Shaping a nanobody against a fungal cupin

The target is a cupin type-1 domain-containing protein from leotiomyceta, possibly just one domain of it: MASTEMTTIAPPEQYVLPATKYCPNSEMPVLIYRNVLPHPRSEKTVQEWIEKNGWFRAGIVWPAVYRRHFHPNVHECYAVLSGSSEVLMGVGKLDDAATPNSKASSQLGLLLTLREGDVIIHPAGTGHSNISDEGRYRYLSFFPEGSPKWISENGDKPLEDYGEMWEQIKNVPMPQDPVTGGKGHLTRAWKGGSGDD

The starting binder is a nanobody, numbered sequentially along its chain: QVQLVESGGGLVQAGGSLRLSCAASGRPSKMLDTGWFRQAPGKERDIVAAIIIAIPDLYYADSVKGRFTISRDNAKNTVYLQMNSLKPEDTAVYYCNAFFRDILTIRFFFSWGQGTQVTVSS

A model of the two together, with the target as the first chain:
């Protein structure tokens, strides 16, 4: 294990999200690097910093996006340029309606806060959406170089209606780590933790 | 290369209206996510309105909700911004930004327009 490299860059937070009735999620964890982006945190600087690591920018500079969605065929990375947002991970559009009385405390998914300077990586199949915008939340999104045209789902039909979604998610290629480049913390986390860590 | 050209800016009195257009030209490309951004003097460029294809959804900044409408004509590869009830604080250079898929190579890219000035006088 290359422990020296790991100790000079704080490891990312990791969150494994179980599948719901309407959102597949992944066995690979969502990863969050806190406050790692270089200054200035402009569109150009941040785009160049992530793209050197085998990812390409997709889309415009995004504000908070409140509709729940997931991509079963690509991994995705966000880099936060400004502001902060509470994000809801791991649930689809119909999950609230599907469990209105099932343990009112059974909050499906995971509520996280993203702030300027953070980088989040969510594996293929991971549900995500914003639920707040503080201080003008803005971010860039990236897909791994070579990714196909992404499929976008909102979680509006049961998972069994999607055919072989699990195999699609499982077969999405391993990307480089967008923060460290190469085989970084991402690779260890997504291989089930470099052996029995 | 794909070029984005904005038009329709100008000087208008408060309460007036303008319609901005952003036309894509050049190599054959499919326009995907699109947005209008603006930059007032001394401020950073910021999003005003967008069409988000993946979800799909429309976005409007709080300061323009109910007054501005974004729309797109896919056949003409053109995005519009209808701006009504204009206020002096809407004064800015307005930029079009769009994400594309090149029809021939299937690769993705984005492009910015050069901007068009909107000035709202009181």
């Amino acid at each position: 294990m290359a422990s020296t490299e790991m100790t000079t860059i704080a490891p990312p937070e990791q969150y494994v999200l179980p599948a719901t009735k309407y959102c597949p999620n992944s066995e690979m964890p969502v990863l969050i690097y806190r406050n790692v982006l270089p200054h200035p945190r402009s569109e150009k600087t941040v785009q160049e910093w992530i793209e050197k690591n085998g990812w390409f920018r997709a889309g415009i500079v995004w504000p908070a996006v409140y509709r729940r969605h997931f991509h079963p065929n690509v991994h995705e990375c966000y880099a936060v340029l400004s502001g902060s947002s509470e994000v809801l991970m791991g649930v689809g559009k119909l999950d609230d309606a599907a469990t209105p009385n099932s343990k009112a405390s059974s909050q499906l998914g995971l509520l996280l806060t993203l702030r300027e300077g953070d980088v989040i990586i969510h594996p293929a199949g991971t549900g995500h959406s914003n639920i707040s915008d503080e201080g003008r939340y803005r971010y860039l999104s990236f897909f791994p170089e070579g990714s196909p045209k992404w499929i976008s789902e909102n979680g509006d039909k049961p998972l069994e209606d999607y055919g072989e979604m699990w195999e699609q998610i499982k077969n999405v290629p391993m990307p480089q780590d967008p923060v460290t480049g190469g085989k970084g913390h991402l690779t260890r986390a997504w291989k089930g933790g470099s052996g029995d860590d | 290369q794909v070029q984005l050209v904005e038009s329709g800016g100008g000087l208008v009195q408060a309460g007036g209206s303008l319609r901005l257009s952003c036309a894509a030209s050049g190599r054959p490309s499919k326009m995907l996510d699109t947005g209008w951004f603006r930059q007032a003097p001394g401020k950073e460029r910021d999003i005003v309105a967008a069409i988000i294809i993946a979800i799909p959804d429309l976005y409007y900044a709080d300061s323009v909700k109910g007054r501005f409408t974004i729309s797109r004509d896919n056949a003409k590869n053109t995005v519009y911004l209808q701006m009504n009830s204009l206020k002096p604080e809407d004064t800015a250079v307005y930029y079009c930004n769009a994400f594309f898929r090149d029809i021939l190579t299937i690769r993705f890219f984005f492009s910015w327009g050069q901007g068009t000035q909107v000035t709202v006088s009181s």

Every structure and outcome here is a computer prediction, and none comes from the lab.

Suppose someone makes the replacements D33E in the binder's CDR1 loop and I55W in CDR2. The starting design, our incumbent, has no reliable placement on the target, so neither old residue has a known partner. Would this be an upgrade for binding?

Result: No, a predicted downgrade. The variant is just as unplaced, so contacts cannot explain the loss. The incumbent stays.

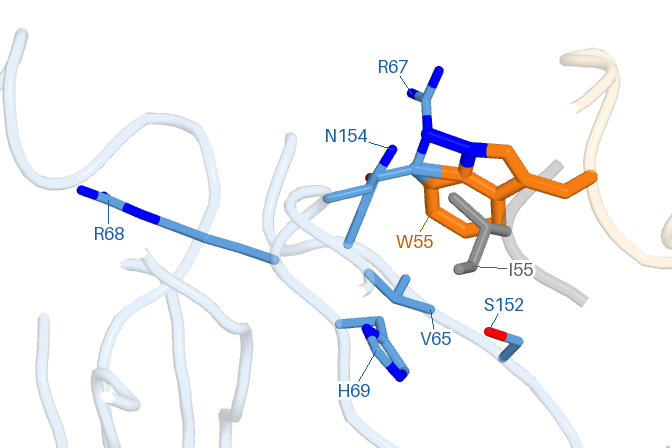
I55W near target R67, H69 and S152, with the old side chain gray, the new one orange and target residues blue. Throughout, dashed lines are the polar contacts of just the one model drawn; the discussion ignores those that don't recur across predictions.

How would you rate D33F alone, which puts an aromatic ring in place of that CDR1 aspartate?

Result: Most likely harmful to predicted binding. No dependable docking emerges, and the aspartate is kept.

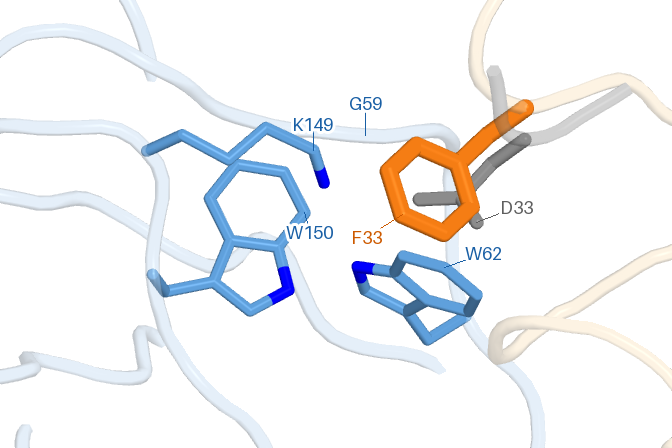
D33F with target G59, W62, K149 and W150.

Is the binder worse than the incumbent after D33Y, which offers a ring with a polar hydroxyl?

Result: Yes, it is predicted to bind worse and is dropped. Neither aromatic helps here, though without a trustworthy complex the reason is unclear.

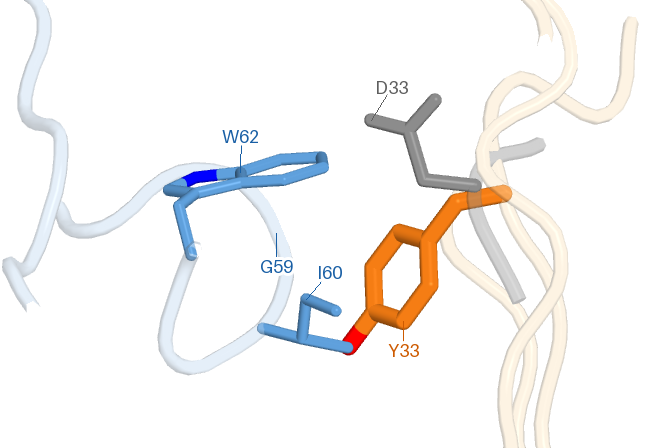
D33Y with target G59, I60 and W62.

Suppose proline replaces two aspartates whose partners are unknown, through D33P in CDR1 and D57P in CDR2. Is that an upgrade?

Result: No, a computed downgrade, again with no settled position. Proline removes the charge and restricts the backbone, but neither replacement can be singled out. Both are discarded.

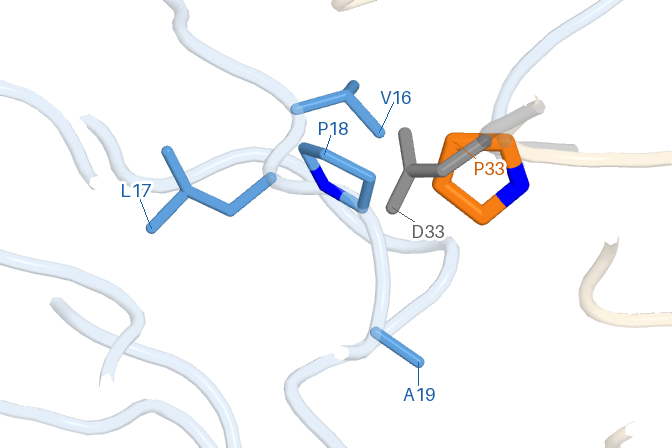
D33P near target V16, L17, P18 and A19, with the old binder laid onto the new pose.

How would you rate L32K in CDR1 with F99Y in CDR3, which add a charge and a hydroxyl at hydrophobic positions with no established contacts?

Result: Probably harmful to modelled binding. The placement remains uncertain and offers no explanation. The incumbent stands.

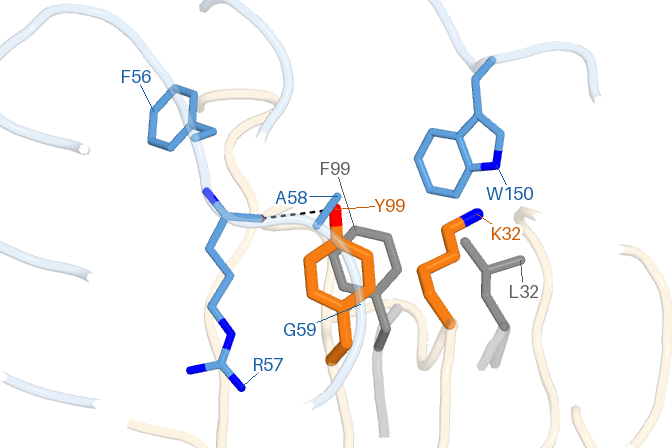
F99Y and L32K with target F56, R57, A58, G59 and W150.

Does the binder get worse with F108Q and F110H, which make two CDR3 phenylalanines more polar? Neither has an assigned partner.

Result: Yes, weaker binding is expected, and the complex is still unresolved. Losing hydrophobic surface may be the cost. Both phenylalanines stay.

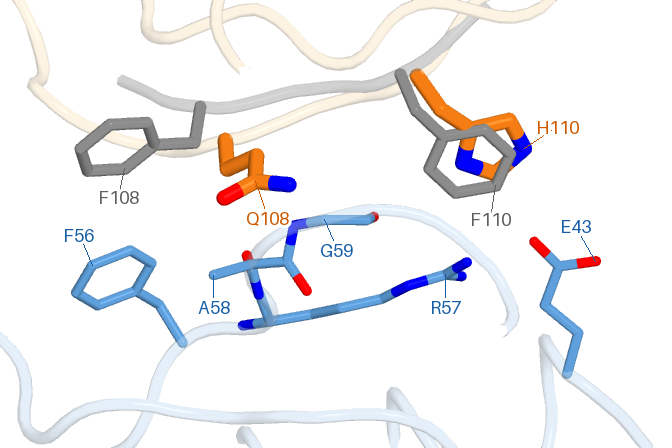
F108Q and F110H near target F56, R57, A58 and G59, with the old binder laid onto the new pose.

Suppose Y59R in CDR2 is combined with F99I in CDR3, removing two rings whose contacts are undefined. Would binding improve?

Result: No, the prediction is a downgrade. With no credible docking to show which replacement matters, the pair is set aside.

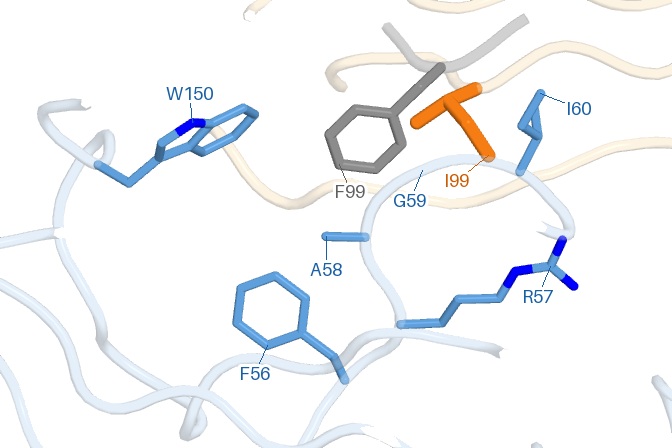
F99I with target F56, A58, G59, I60 and W150.

How would you rate Y59K alone, a flexible, positive side chain in place of that tyrosine?

Result: Harmful, most likely, to computed binding. The variant finds no firm position either, but it suggests that lysine is a poor substitute here. Tyrosine remains.

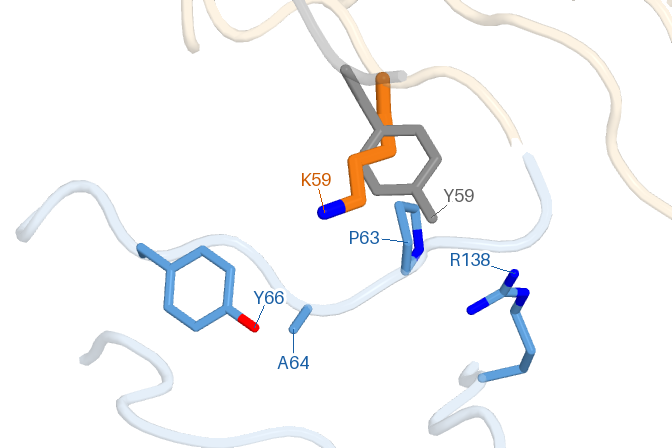
Y59K with target P63, A64, Y66 and R138.

Is the binder worse after I52N and P56D, which put polar side chains at two nonpolar CDR2 positions with no known partners?

Result: No, it is predicted to bind far better, and it becomes the incumbent. The binder now docks convincingly, with N52 against target W62 and D56 grazing target R67. Removing proline may let the loop reshape, and an acid suits the nearby arginine, but the replacements came together and share the credit.

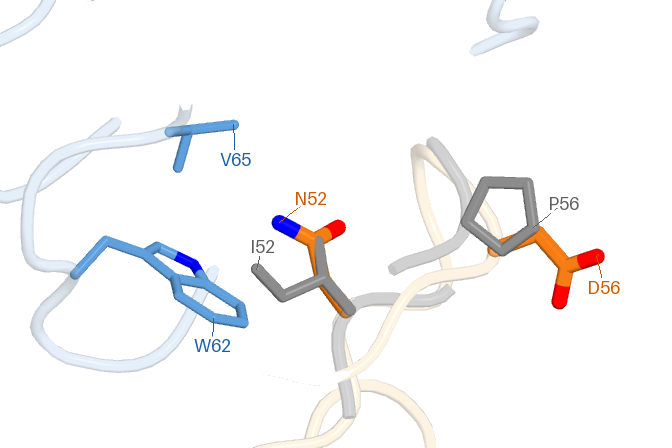
I52N and P56D with target W62 and V65.

Suppose someone adds I53K in CDR2 and F99R in CDR3. The binder's I53 has no consistent partner, while its F99 rests on target A58, G59 and W150. Is this an upgrade?

Result: No, a large predicted downgrade, and the defined docking is lost. Arginine may be hard to bury on that nonpolar patch, especially near target R57, though the lysine could also be responsible. Neither is kept.

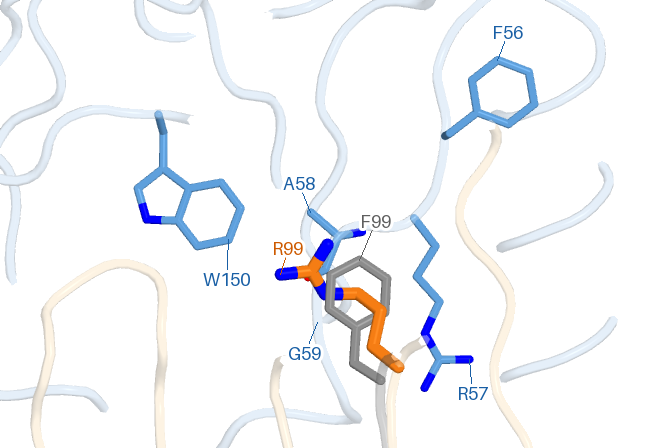
F99R with target F56, R57, A58, G59 and W150.

How would you rate Y59M, given that the binder's tyrosine lies against target P63?

Result: Most likely harmful to predicted binding, so tyrosine stays. Methionine reaches target W62, P63 and V65, but binder A50 loses its contact with W62. A flat ring may fit the proline better than a flexible chain does, even one that touches more neighbours.

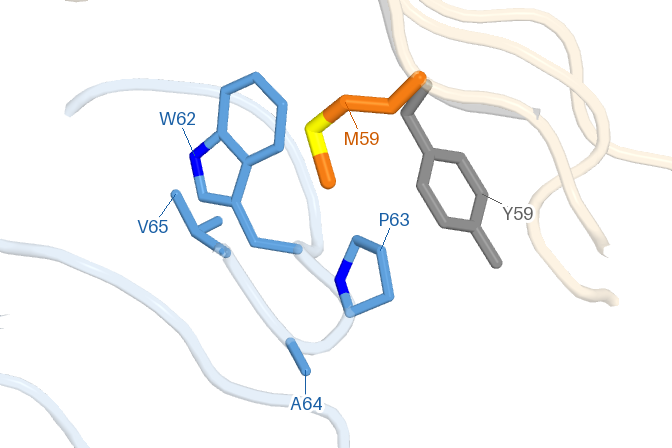
Y59M with target W62, P63, A64 and V65.

Does D57K make a worse binder? The CDR2 aspartate sits against target R67 and forms a salt bridge with it.

Result: Yes, binding is expected to be far worse, and the variant is rejected. It no longer has a reliable placement. The likely cause is that an attraction to R67 has become a repulsion between positive charges.

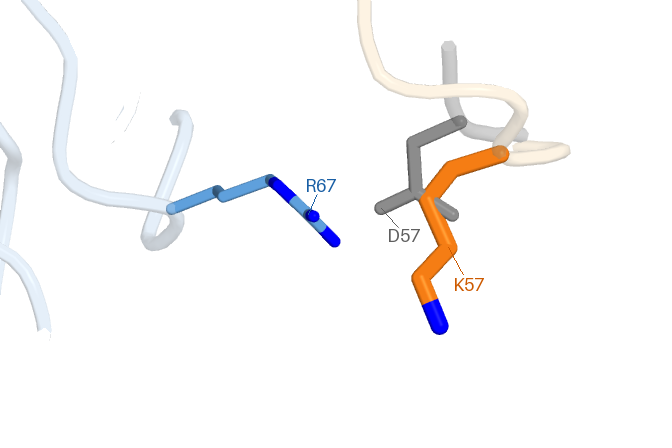
D57K with target R67.

Suppose R101W goes into CDR3, where the arginine makes no lasting contact with the target. Would that be an upgrade?

Result: Yes, a predicted upgrade, and the new incumbent. Tryptophan settles against target P148 and K149. Its broad ring probably covers the proline and the hydrocarbon stretch of the lysine, and the replacement also removes a positive charge from that lysine's vicinity.

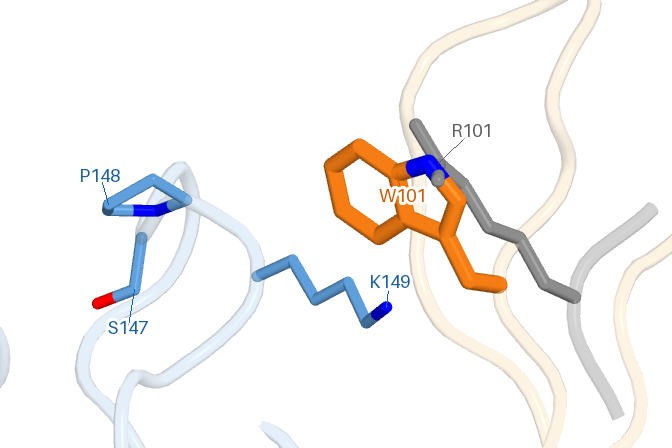
R101W with target S147, P148 and K149.

How would you rate F99A, which trims away a CDR3 ring that now touches target A58 and G59?

Result: Most likely beneficial to modelled binding, and it is carried forward. Alanine only brushes target I60, but other residues move in: binder R107 meets target F56, and binder F108 and F110 meet target A58. Binder K30 also leaves the like charge of target K149. These gains seem to outweigh the lost contacts of binder L32 with target W150 and binder N97 with target I60. The ring may have been crowding its neighbours, which would fit the lack of gains in variants carrying tyrosine, isoleucine or arginine here.

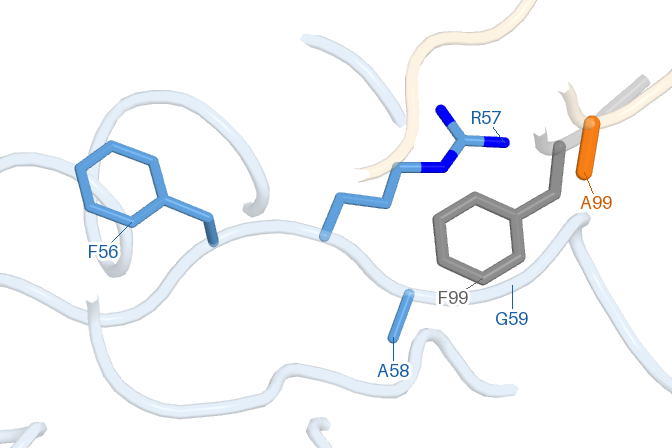
F99A with target F56, R57, A58 and G59.

Is the binder worse with T34Q in CDR1 and Y59R in CDR2? Its T34 lightly contacts target I60, and its Y59 leans on target P63.

Result: Yes, it is predicted to bind far worse, with no dependable docking, and the incumbent holds. Giving up the ring on P63 would fit the other losses at binder position 59, but the longer glutamine may contribute too.

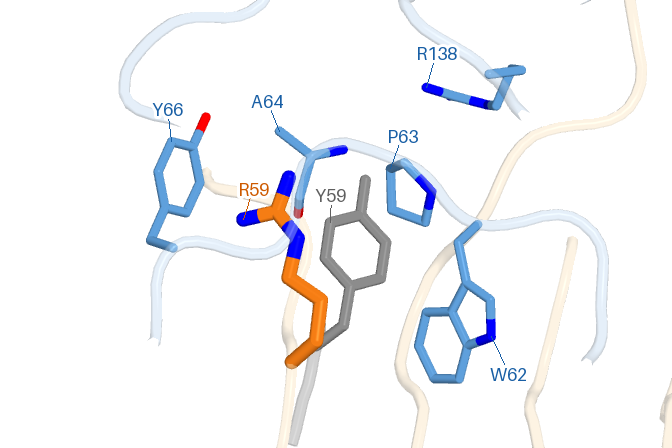
Y59R with target W62, P63, A64, Y66 and R138.

Suppose CDR3 receives I106S and F110N. The binder's I106 skims target G146 and S147, while its F110 covers target R57, A58, G59 and I60. Is that an upgrade?

Result: No, the prediction is more of a wash, and the incumbent is retained. Binder S106 lies against target G146 with a hydrogen bond between their backbones. Binder N110 keeps contact with target R57 and hydrogen-bonds to the backbone of target G59. Elsewhere, binder F37, N97 and A99 pick up target V61, I60 and A58, respectively. The new bonds and contacts plausibly offset the lost hydrophobic cover.

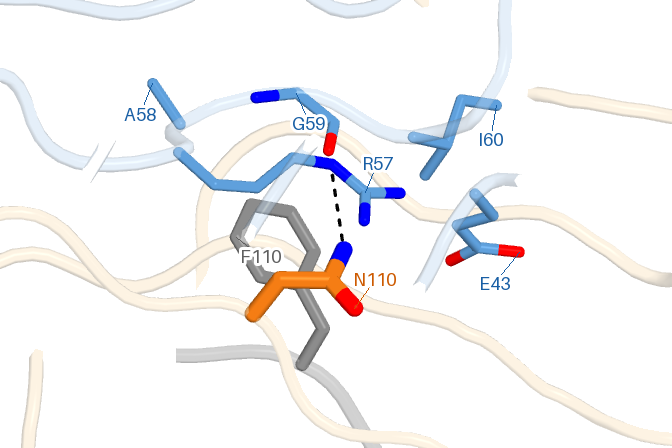
F110N with target E43, R57, A58, G59 and I60.

How would you rate F108G, which removes a CDR3 side chain nestled among target A58, F143 and W150?

Result: Most likely harmful to computed binding, so phenylalanine stays. Glycine makes only glancing contact with target F56 and R57. Binder I53 and A54 lose target W150, and binder F110 loses target A58. Binder L32 and N97 regain their earlier contacts, but binder K30 is back beside target K149. The ring probably fills a hydrophobic hollow and helps seat the surrounding loops.

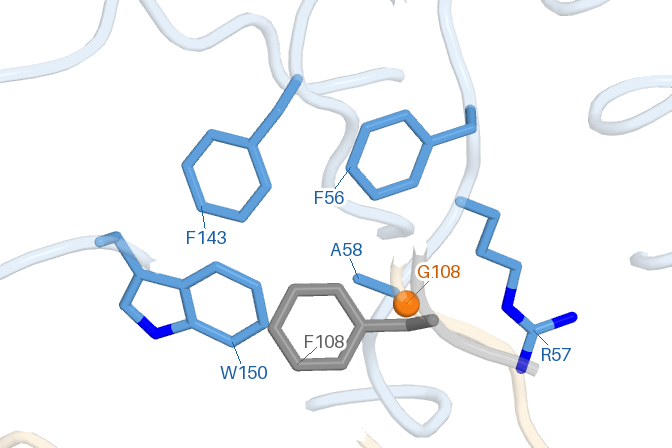
F108G with target F56, R57, A58, F143 and W150.

The best design overall carries I52N, P56D, F99A and R101W. It is predicted to bind far better than the start, with a confidently modelled interface: QVQLVESGGGLVQAGGSLRLSCAASGRPSKMLDTGWFRQAPGKERDIVAAINIAIDDLYYADSVKGRFTISRDNAKNTVYLQMNSLKPEDTAVYYCNAAFWDILTIRFFFSWGQGTQVTVSS

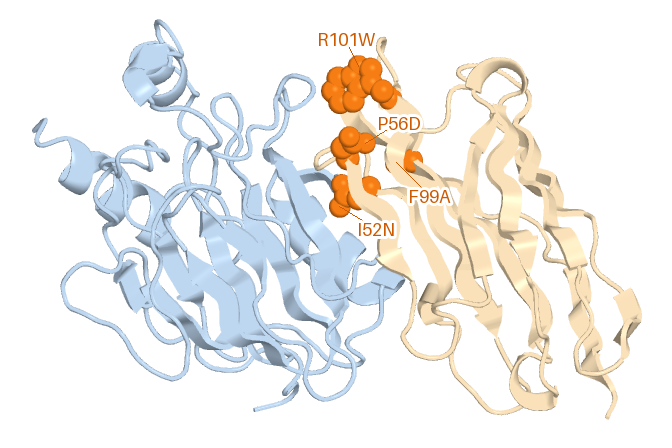
The whole final complex, with the target pale blue, the binder pale orange and side chains that differ from the start as orange spheres.

What does this target want? The predictions favor a CDR2 that meets target R67 with negative charge. Binder D57 supplies the salt bridge, and the backbone of binder D56 adds a hydrogen bond. The N52 and D56 pair is best kept together, with N52 joining binder D33 and A50 against target W62. Binder framework residues E44 and D46 form salt bridges with target R136, and D46 also with target R138, although neither binder position was varied.

The predictions also favor well-placed rings on the binder: Y59 on target P63, W101 on target P148 and K149, and F108 among target A58, F143 and W150. Binder position 99 does best small, apparently leaving room for its neighbours. Binder positions 106 and 110 look more tolerant, accepting serine and asparagine together.

They disfavor lysine at binder position 57, phenylalanine or tyrosine at 33, the tested substitutes for Y59, and removal of the ring at 108. Added positive charge deserves particular caution on this arginine-rich surface, since every variant that introduced it is predicted to bind worse.